The target was a peptidylprolyl isomerase from a Pseudobdellovibrionaceae bacterium, possibly a single domain of it.

Target sequence: MNQPFKVFHILVKHEYEAQDVIKKIHEGMSFTQAAIKFSTCSSARDGGALGSYKPGRFVETFDEAVTVMPMDTISPPIRTQFGFHIILKK

Starting nanobody (VHH) sequence: QVQLQESGGGLVQAGGSLRLSCAASGTIEGILLWGWYRQAPGKEREFVATISNVDDTDYADSVKGRFTISRDNAKNTVYLQMNSLKPEDTAVYYCAVSLFPARPRVESMDYWGQGTQVTVSS

Structure prediction before any mutation:
Amino acid sequence: MNQPFKVFHILVKHEYEAQDVIKKIHEGMSFTQAAIKFSTCSSARDGGALGSYKPGRFVETFDEAVTVMPMDTISPPIRTQFGFHIILKK
Amino acid sequence: QVQLQESGGGLVQAGGSLRLSCAASGTIEGILLWGWYRQAPGKEREFVATISNVDDTDYADSVKGRFTISRDNAKNTVYLQMNSLKPEDTAVYYCAVSLFPARPRVESMDYWGQGTQVTVSS
């Protein structure tokens, strides 16, 4: 059964930046705080919120990652034409 | 809120060149994708070219090698250099942007310009 879910992300320019952010989250920084502090996307102001998932809205590599990842987890760095994303699915 | 203003359209003979410009204003710091789309009479609006916030470009097959998208961050302007123009390039050309990591589909663009007419005569 598919449940509606919300998508969040942190966008950074380089992979090493994404790895650093993941490390900080692993060490206790909340995803929301990390998004506000590090993300280059305008969604940073809203803790990285991108809204409810809609099929076909996001670029293919981002969409593929979102659909397969578990709820309440963060992704590894996901490369797109925009940079590197850390994705959270709630 | 993003406002887009296209310019540079006009009438040109086949084989000629035009350069389109699209100036962005408003809350432009969040733009992830700039794009050019076109719509010929009686046809659906179609993808032409995109450039991302990290200057990654993509082109429709019908324009590869002839058109070049670029941007000038200091002027918040995106350009479409159109060379070797053909009558089938005749269309209204639209600038569009997305604030999300969007596919370059018409349905995924957040803001649109009003369009500029390009007419290529043979």

All structures and binding effects described here were predicted by a model, and experiments might show something different.

## Variant 1: Leu33Ile/Leu99His

The binder substitutions Leu33Ile/Leu99His (numbered sequentially along the chain) came out behind the starting design in the prediction. Leu33 in CDR1 had packed against target Phe82, while Leu99 in CDR3 had only grazed target Cys41 and Ser42. The variant could not be placed on the target with confidence, so its contacts were unknown, and neither substitution could be blamed alone. The starting design remained the current lead.

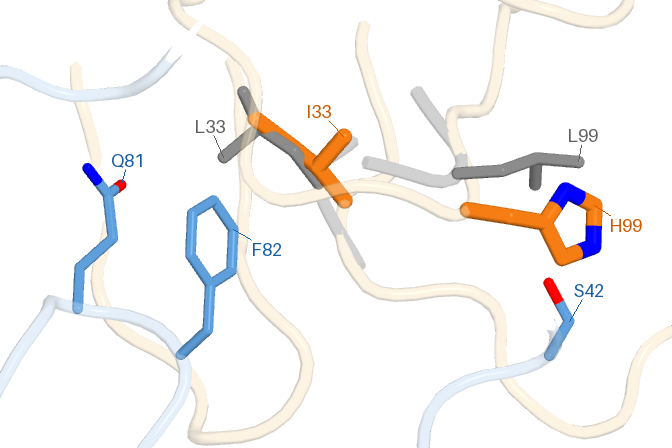
Leu33Ile/Leu99His near target Ser42, Gln81 and Phe82, with old side chains in gray, new ones in orange and target residues in blue. Each close-up shows one of several predicted models, with close polar atoms joined by dashes; only those that persist from model to model count as bonds in the text.

## Variant 2: Phe100Gly

Phe100Gly in CDR3 was predicted to be neutral, and the current lead stayed. The phenyl ring had rested against target Arg57, whereas glycine only brushed target Leu50. Elsewhere, the binder gained contacts with target Cys41, Ser42 and Arg45 and lost some with Gln81 and His9. These shifts may have offset one another, leaving the ring dispensable.

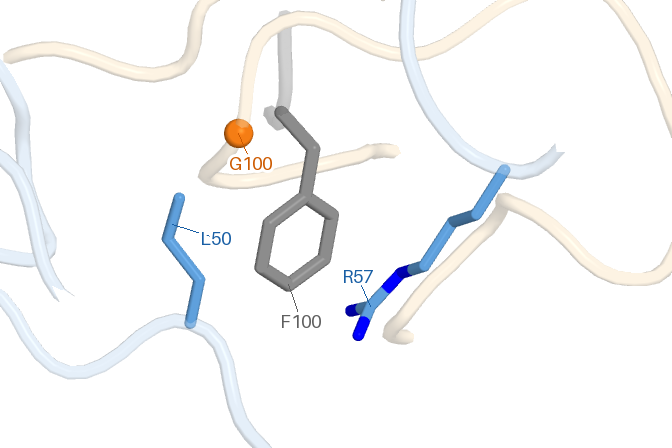
Phe100Gly with target Leu50 and Arg57.

## Variant 3: Ser108Asn

Ser108Asn in CDR3 was predicted to be strongly advantageous and became the current lead. Serine had scarcely reached target Gly56 and Arg57. Asparagine hydrogen-bonded to the backbone of both and packed against Arg57, so its longer amide side chain probably suited the distance to this loop. Meanwhile, binder Leu32 gained contact with target Cys41, and binder Arg105 lost its hydrogen bond to Gly56.

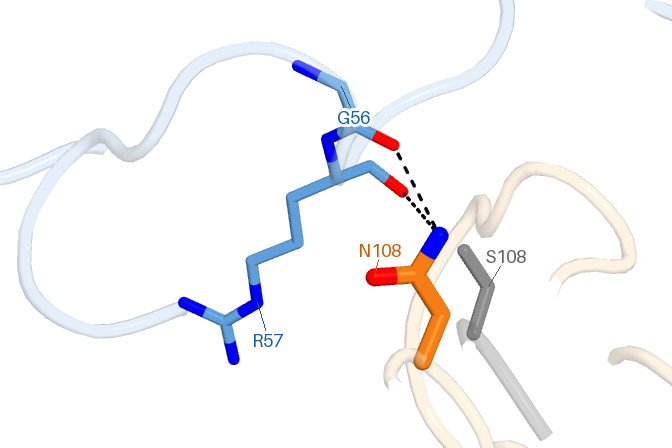
Ser108Asn beside target Gly56 and Arg57.

## Variant 4: Phe100Leu

Phe100Leu came out behind the current lead in the prediction and was dropped. Phenylalanine had packed against target Arg57 and Phe58, while leucine made only glancing contact with target Leu50 and Arg57. Binder Arg103 gained a salt bridge to target Asp63, and binder Leu32 lost contact with target Cys41. Reduced packing was an incomplete explanation, since glycine had been tolerated here in the starting design.

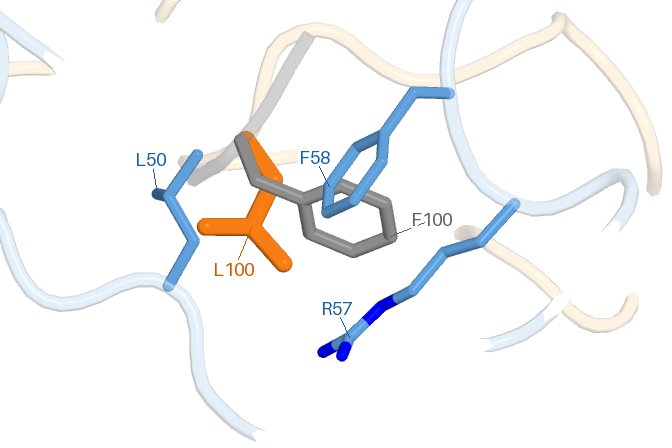
Phe100Leu with target Leu50, Arg57 and Phe58.

## Variant 5: Thr27Glu/Leu32Met

The CDR1 pair Thr27Glu/Leu32Met was predicted to be severely damaging and was not kept. Thr27 had lightly touched target Arg45, but glutamate found no stable partner despite its complementary charge. Methionine met the same target residues as leucine: Leu11, Cys41 and Phe82. The contacts did not explain so large a setback or reveal which substitution caused it.

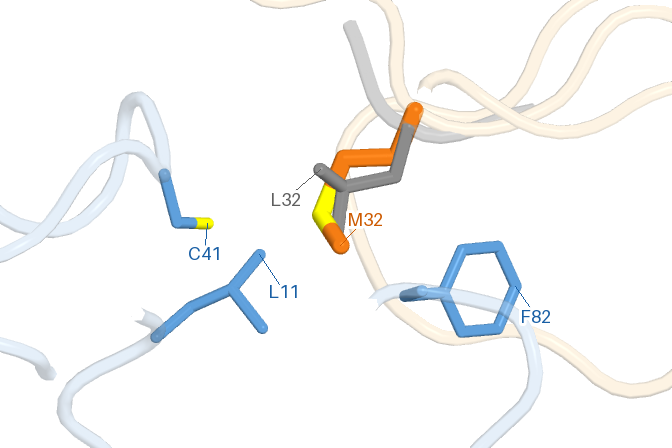
Leu32Met with target Leu11, Cys41 and Phe82.

## Variant 6: Asp56His

With Asp56His in CDR2, the binder came out ahead in the prediction, giving a new current lead that also carried Asn108. Both side chains packed against target Gln81, and a backbone hydrogen bond appeared between binder Gly30 and target Ser42. The flat, polar imidazole may have suited the glutamine amide better than a small, charged carboxylate did.

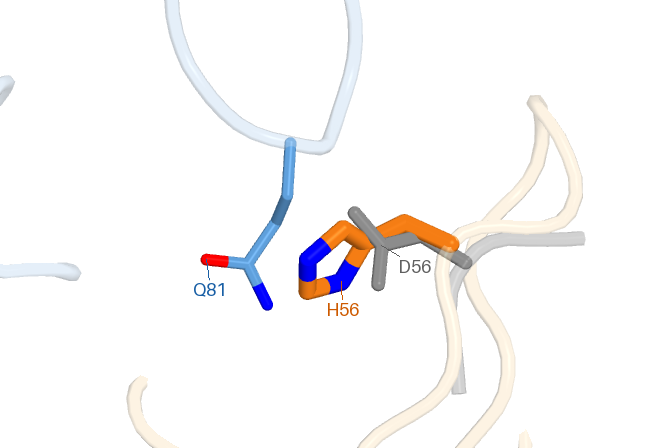
Asp56His next to target Gln81.

## Variant 7: Leu99Arg

Leu99Arg in CDR3 was predicted to be deleterious, leaving the current lead unchanged. Where leucine had skimmed target Cys41 and Ser42, arginine packed against Ser42 and hydrogen-bonded to it. However, it also brought a positive charge close to target Arg45. Repulsion between the two arginines plausibly outweighed the added hydrogen bond.

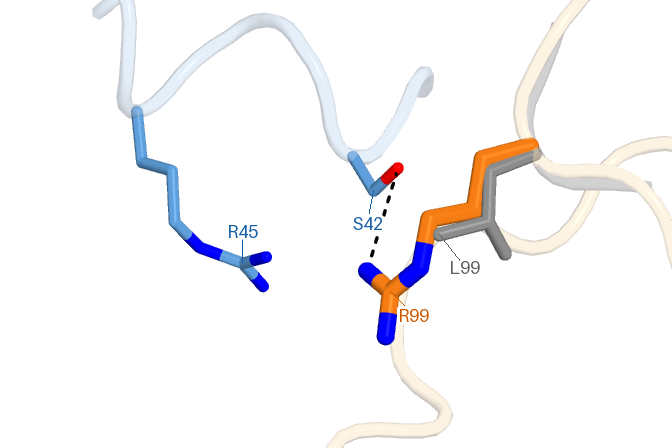
Leu99Arg near target Ser42 and Arg45.

## Variant 8: Arg103Ser

Arg103Ser in CDR3 was predicted to be tolerated, without displacing the current lead. Arginine had packed against target Gly56 and Phe58 and hydrogen-bonded to the Phe58 backbone. Serine bonded to the Gly56 backbone instead and preserved the main-chain hydrogen bond with target Arg57. Several contacts elsewhere disappeared, including the bond from binder Gly30 to target Ser42, while binder Ser52 gained packing against target Gln81. Backbone pairing may have mattered more at position 103 than length or charge.

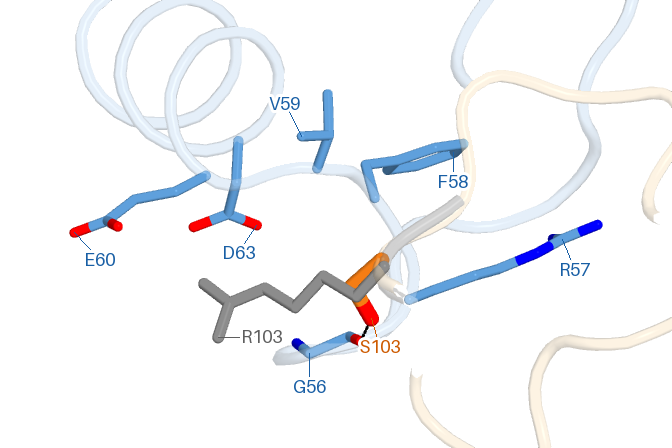
Arg103Ser with target Gly56 through Glu60 and Asp63.

## Variant 9: Arg105Ile/Asn108His

In the prediction, the CDR3 pair Arg105Ile/Asn108His came out far behind, and it was discarded. Arg105 had made marginal contact with target Gly56, and isoleucine made no lasting contact. His108 still lay against target Arg57 but lacked asparagine's hydrogen bonds to the Gly56 and Arg57 backbone. Binder Gly30 also lost its bond to target Ser42. Loss of the asparagine bonds was a plausible cause, although this variant did not separate the two substitutions.

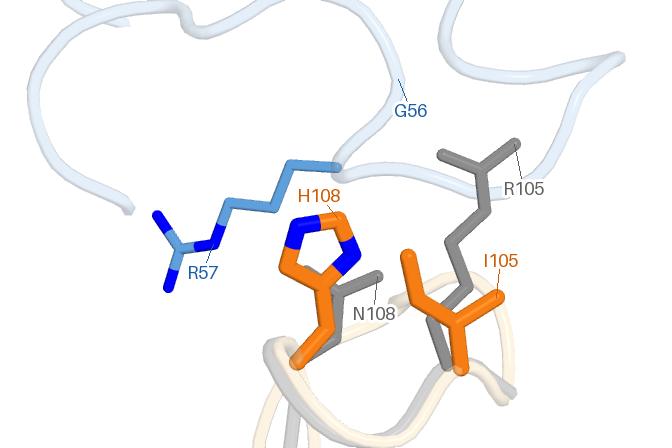
Arg105Ile/Asn108His beside target Gly56 and Arg57.

## Variant 10: Asn108Ser

The reversion Asn108Ser was predicted to be highly deleterious, so asparagine stayed. Serine hydrogen-bonded to the backbone of target Arg57 but gave up both the packing against that residue and the bond to target Gly56. The bond between binder Gly30 and target Ser42 vanished again. Here position 108 changed alone, supporting the inference that an amide spanning both loop residues was especially valuable.

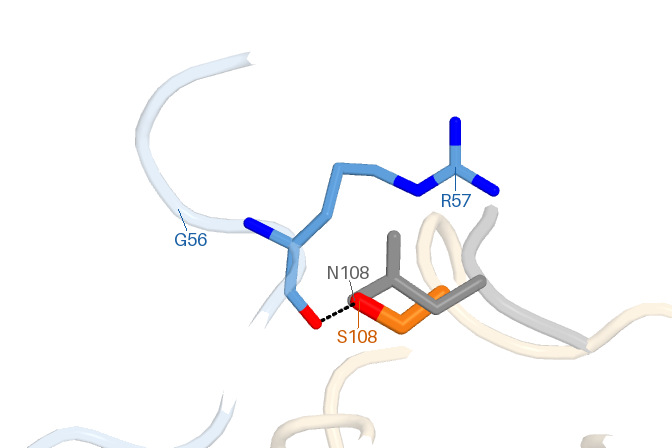
Asn108Ser with target Gly56 and Arg57.

## Variant 11: His56Leu

His56Leu in CDR2 came out far behind in the prediction and was set aside. Leucine packed against target Gln81, as histidine had, so the contacts alone did not account for the difference. Since histidine had also outperformed aspartate, this site may have preferred a polar ring to either a negative charge or a purely aliphatic side chain.

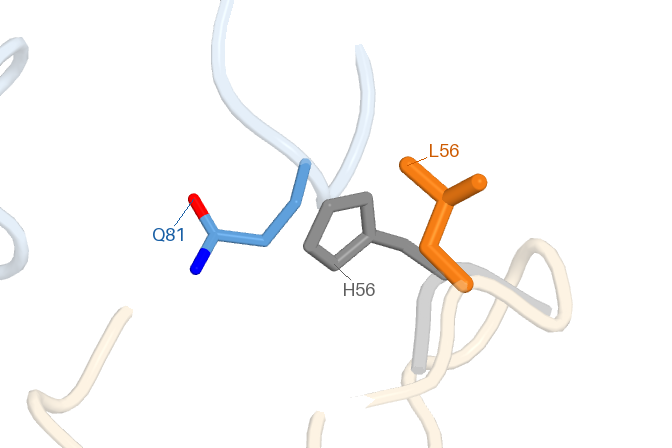
His56Leu next to target Gln81.

## Variant 12: Phe100Leu

Phe100Leu, now made in the binder carrying His56, was again predicted to be damaging and was not retained. This time leucine kept phenylalanine's packing against target Arg57 and Phe58 and added target Leu50. Leucine had thus fallen behind with both sparse and fuller packing, and the contacts offered no consistent reason.

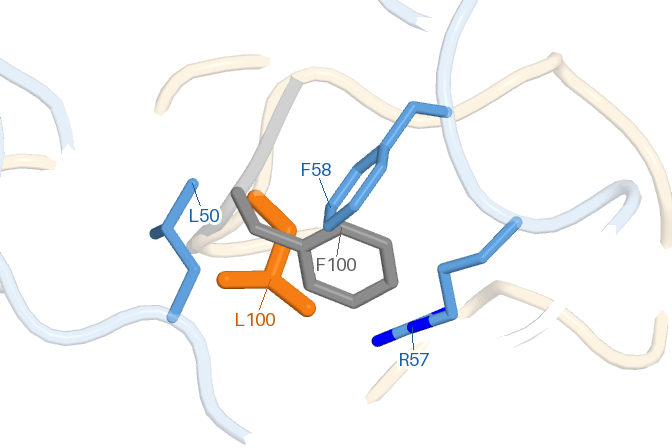
Phe100Leu near target Leu50, Arg57 and Phe58.

## Variant 13: Ser52Tyr/Arg103Leu

Ser52Tyr/Arg103Leu was predicted to be strongly deleterious, and the current lead held. In CDR2, tyrosine packed against target Gln81 and Phe82 but lost serine's hydrogen bond to the Gln81 backbone, while nearby binder Val54 shifted from Phe82 to Gln81. Leu103 kept the main-chain bond to target Arg57 and packed along that loop, but lost the bond to the backbone of target Phe58. CDR1 contacts with target Cys41 and Ser42 also disappeared. The earlier tolerance of Ser103 cast suspicion on the bulky tyrosine, although leucine could have carried its own penalty.

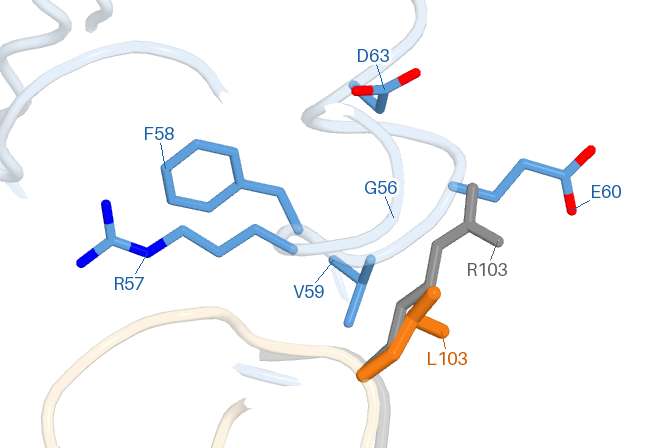
Arg103Leu with target Gly56 through Glu60 and Asp63.

## Variant 14: Pro101Phe

Pro101Phe in CDR3 came out far behind in the prediction and was rejected. Proline had nestled among target His9, Leu50, Phe58, Phe62, Phe82 and His85, with a main-chain hydrogen bond to target Val59. No reliable binding arrangement was predicted with phenylalanine. The compact proline ring probably both fitted this largely aromatic pocket and restrained the CDR3 backbone, as might be expected for a target whose enzyme family acts on proline.

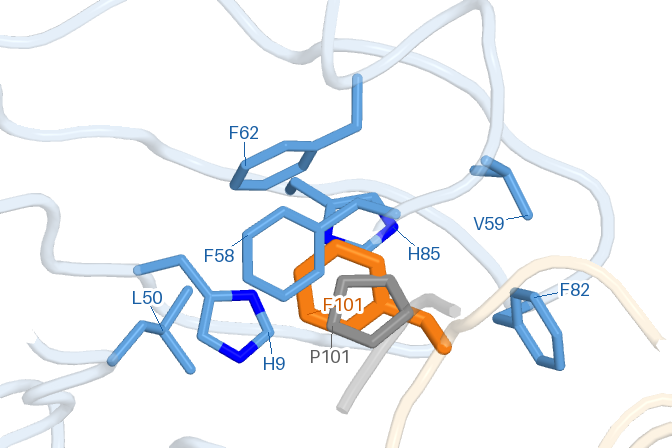
Pro101Phe with target His9, Leu50, Phe58, Val59, Phe62, Phe82 and His85.

## Variant 15: Val54Leu/Ala102Tyr

Val54Leu/Ala102Tyr was predicted to be beneficial, and both substitutions entered the current lead. In CDR2, leucine kept valine's contact with target Phe82 and also reached Gln81. In CDR3, alanine had only grazed target Arg57, Val59 and Phe82, whereas tyrosine packed against Arg57 and Phe58, cationic and aromatic partners that generally suit its ring.

Binder Ser52, Leu99 and Phe100 gained packing against target Gln81, Ser42 and Ser43, respectively. Phe100 left target Arg57, and CDR1 lost contacts with target Cys41 and Ser42. The larger side chains may have filled spare room at the interface, but neither could be credited alone.

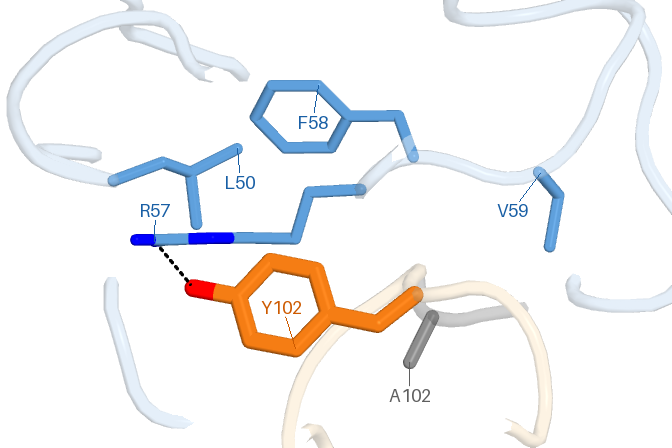
Ala102Tyr with target Leu50, Arg57, Phe58 and Val59.

## Variant 16: Leu32Phe

Leu32Phe in CDR1 was predicted to be very damaging and was not adopted. Phenylalanine retained leucine's contacts with target Leu11 and Phe82 and added Cys41. Binder Arg103 gained contact with target Val59, but binder Leu99 and Phe100 lost their packing against target Ser42 and Ser43. The larger ring may have disturbed the seating of CDR3.

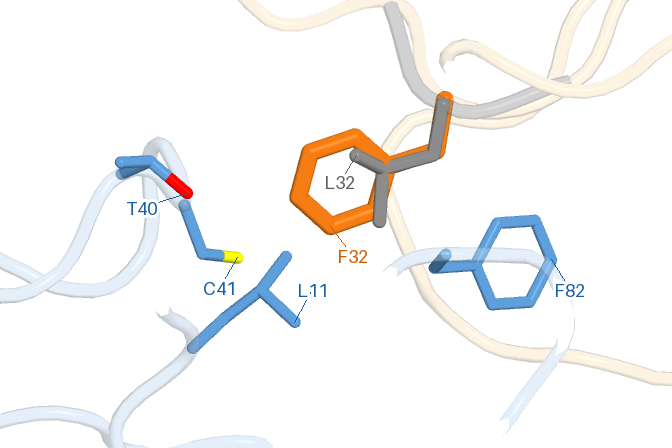
Leu32Phe with target Leu11, Thr40, Cys41 and Phe82.

## The resulting design

The best design was variant 15, which carried Val54Leu/Asp56His/Ala102Tyr/Ser108Asn. It came out far ahead of the starting design in the prediction, and its interface was modelled with confidence.

Final sequence: QVQLQESGGGLVQAGGSLRLSCAASGTIEGILLWGWYRQAPGKEREFVATISNLDHTDYADSVKGRFTISRDNAKNTVYLQMNSLKPEDTAVYYCAVSLFPYRPRVENMDYWGQGTQVTVSS

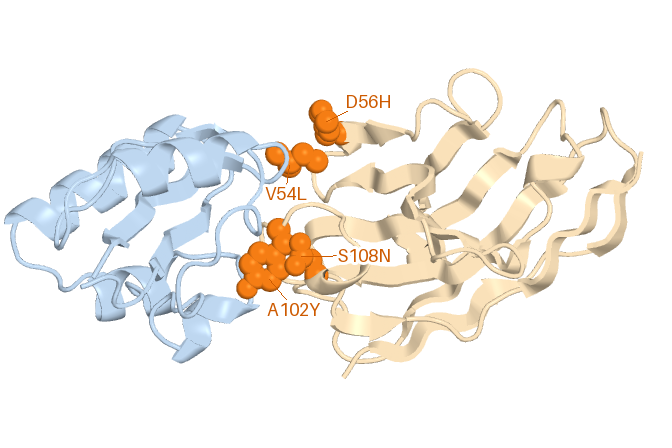
The whole final complex, with the target in pale blue, the binder in pale orange and the side chains that differ from the start as orange spheres.

The predictions favored a binder that placed Pro101 in the target's aromatic pocket and hydrogen-bonded to the target backbone from Gly56 to Val59. Asparagine was strongly preferred at binder position 108, although its bonds to that loop, seen in earlier leads, were not among the final contacts. Binder position 103 accepted arginine or serine, both of which kept the main-chain pairing.

Around target Gln81 and Phe82, the favored binder offered leucines at 32 and 33, small hydrogen-bonding residues in Ser52 and Asn53, and histidine at 56. Leu54 on this patch and Tyr102 against target Arg57 and Phe58 were favored as a pair.

The predictions argued against phenylalanine at binder positions 32 and 101, leucine at 56 and 100, serine at 108, and a positively charged arginine at 99 near target Arg45. Added contacts were not enough in themselves, and the predicted preference was for side chains whose size, polarity and charge matched the local surface.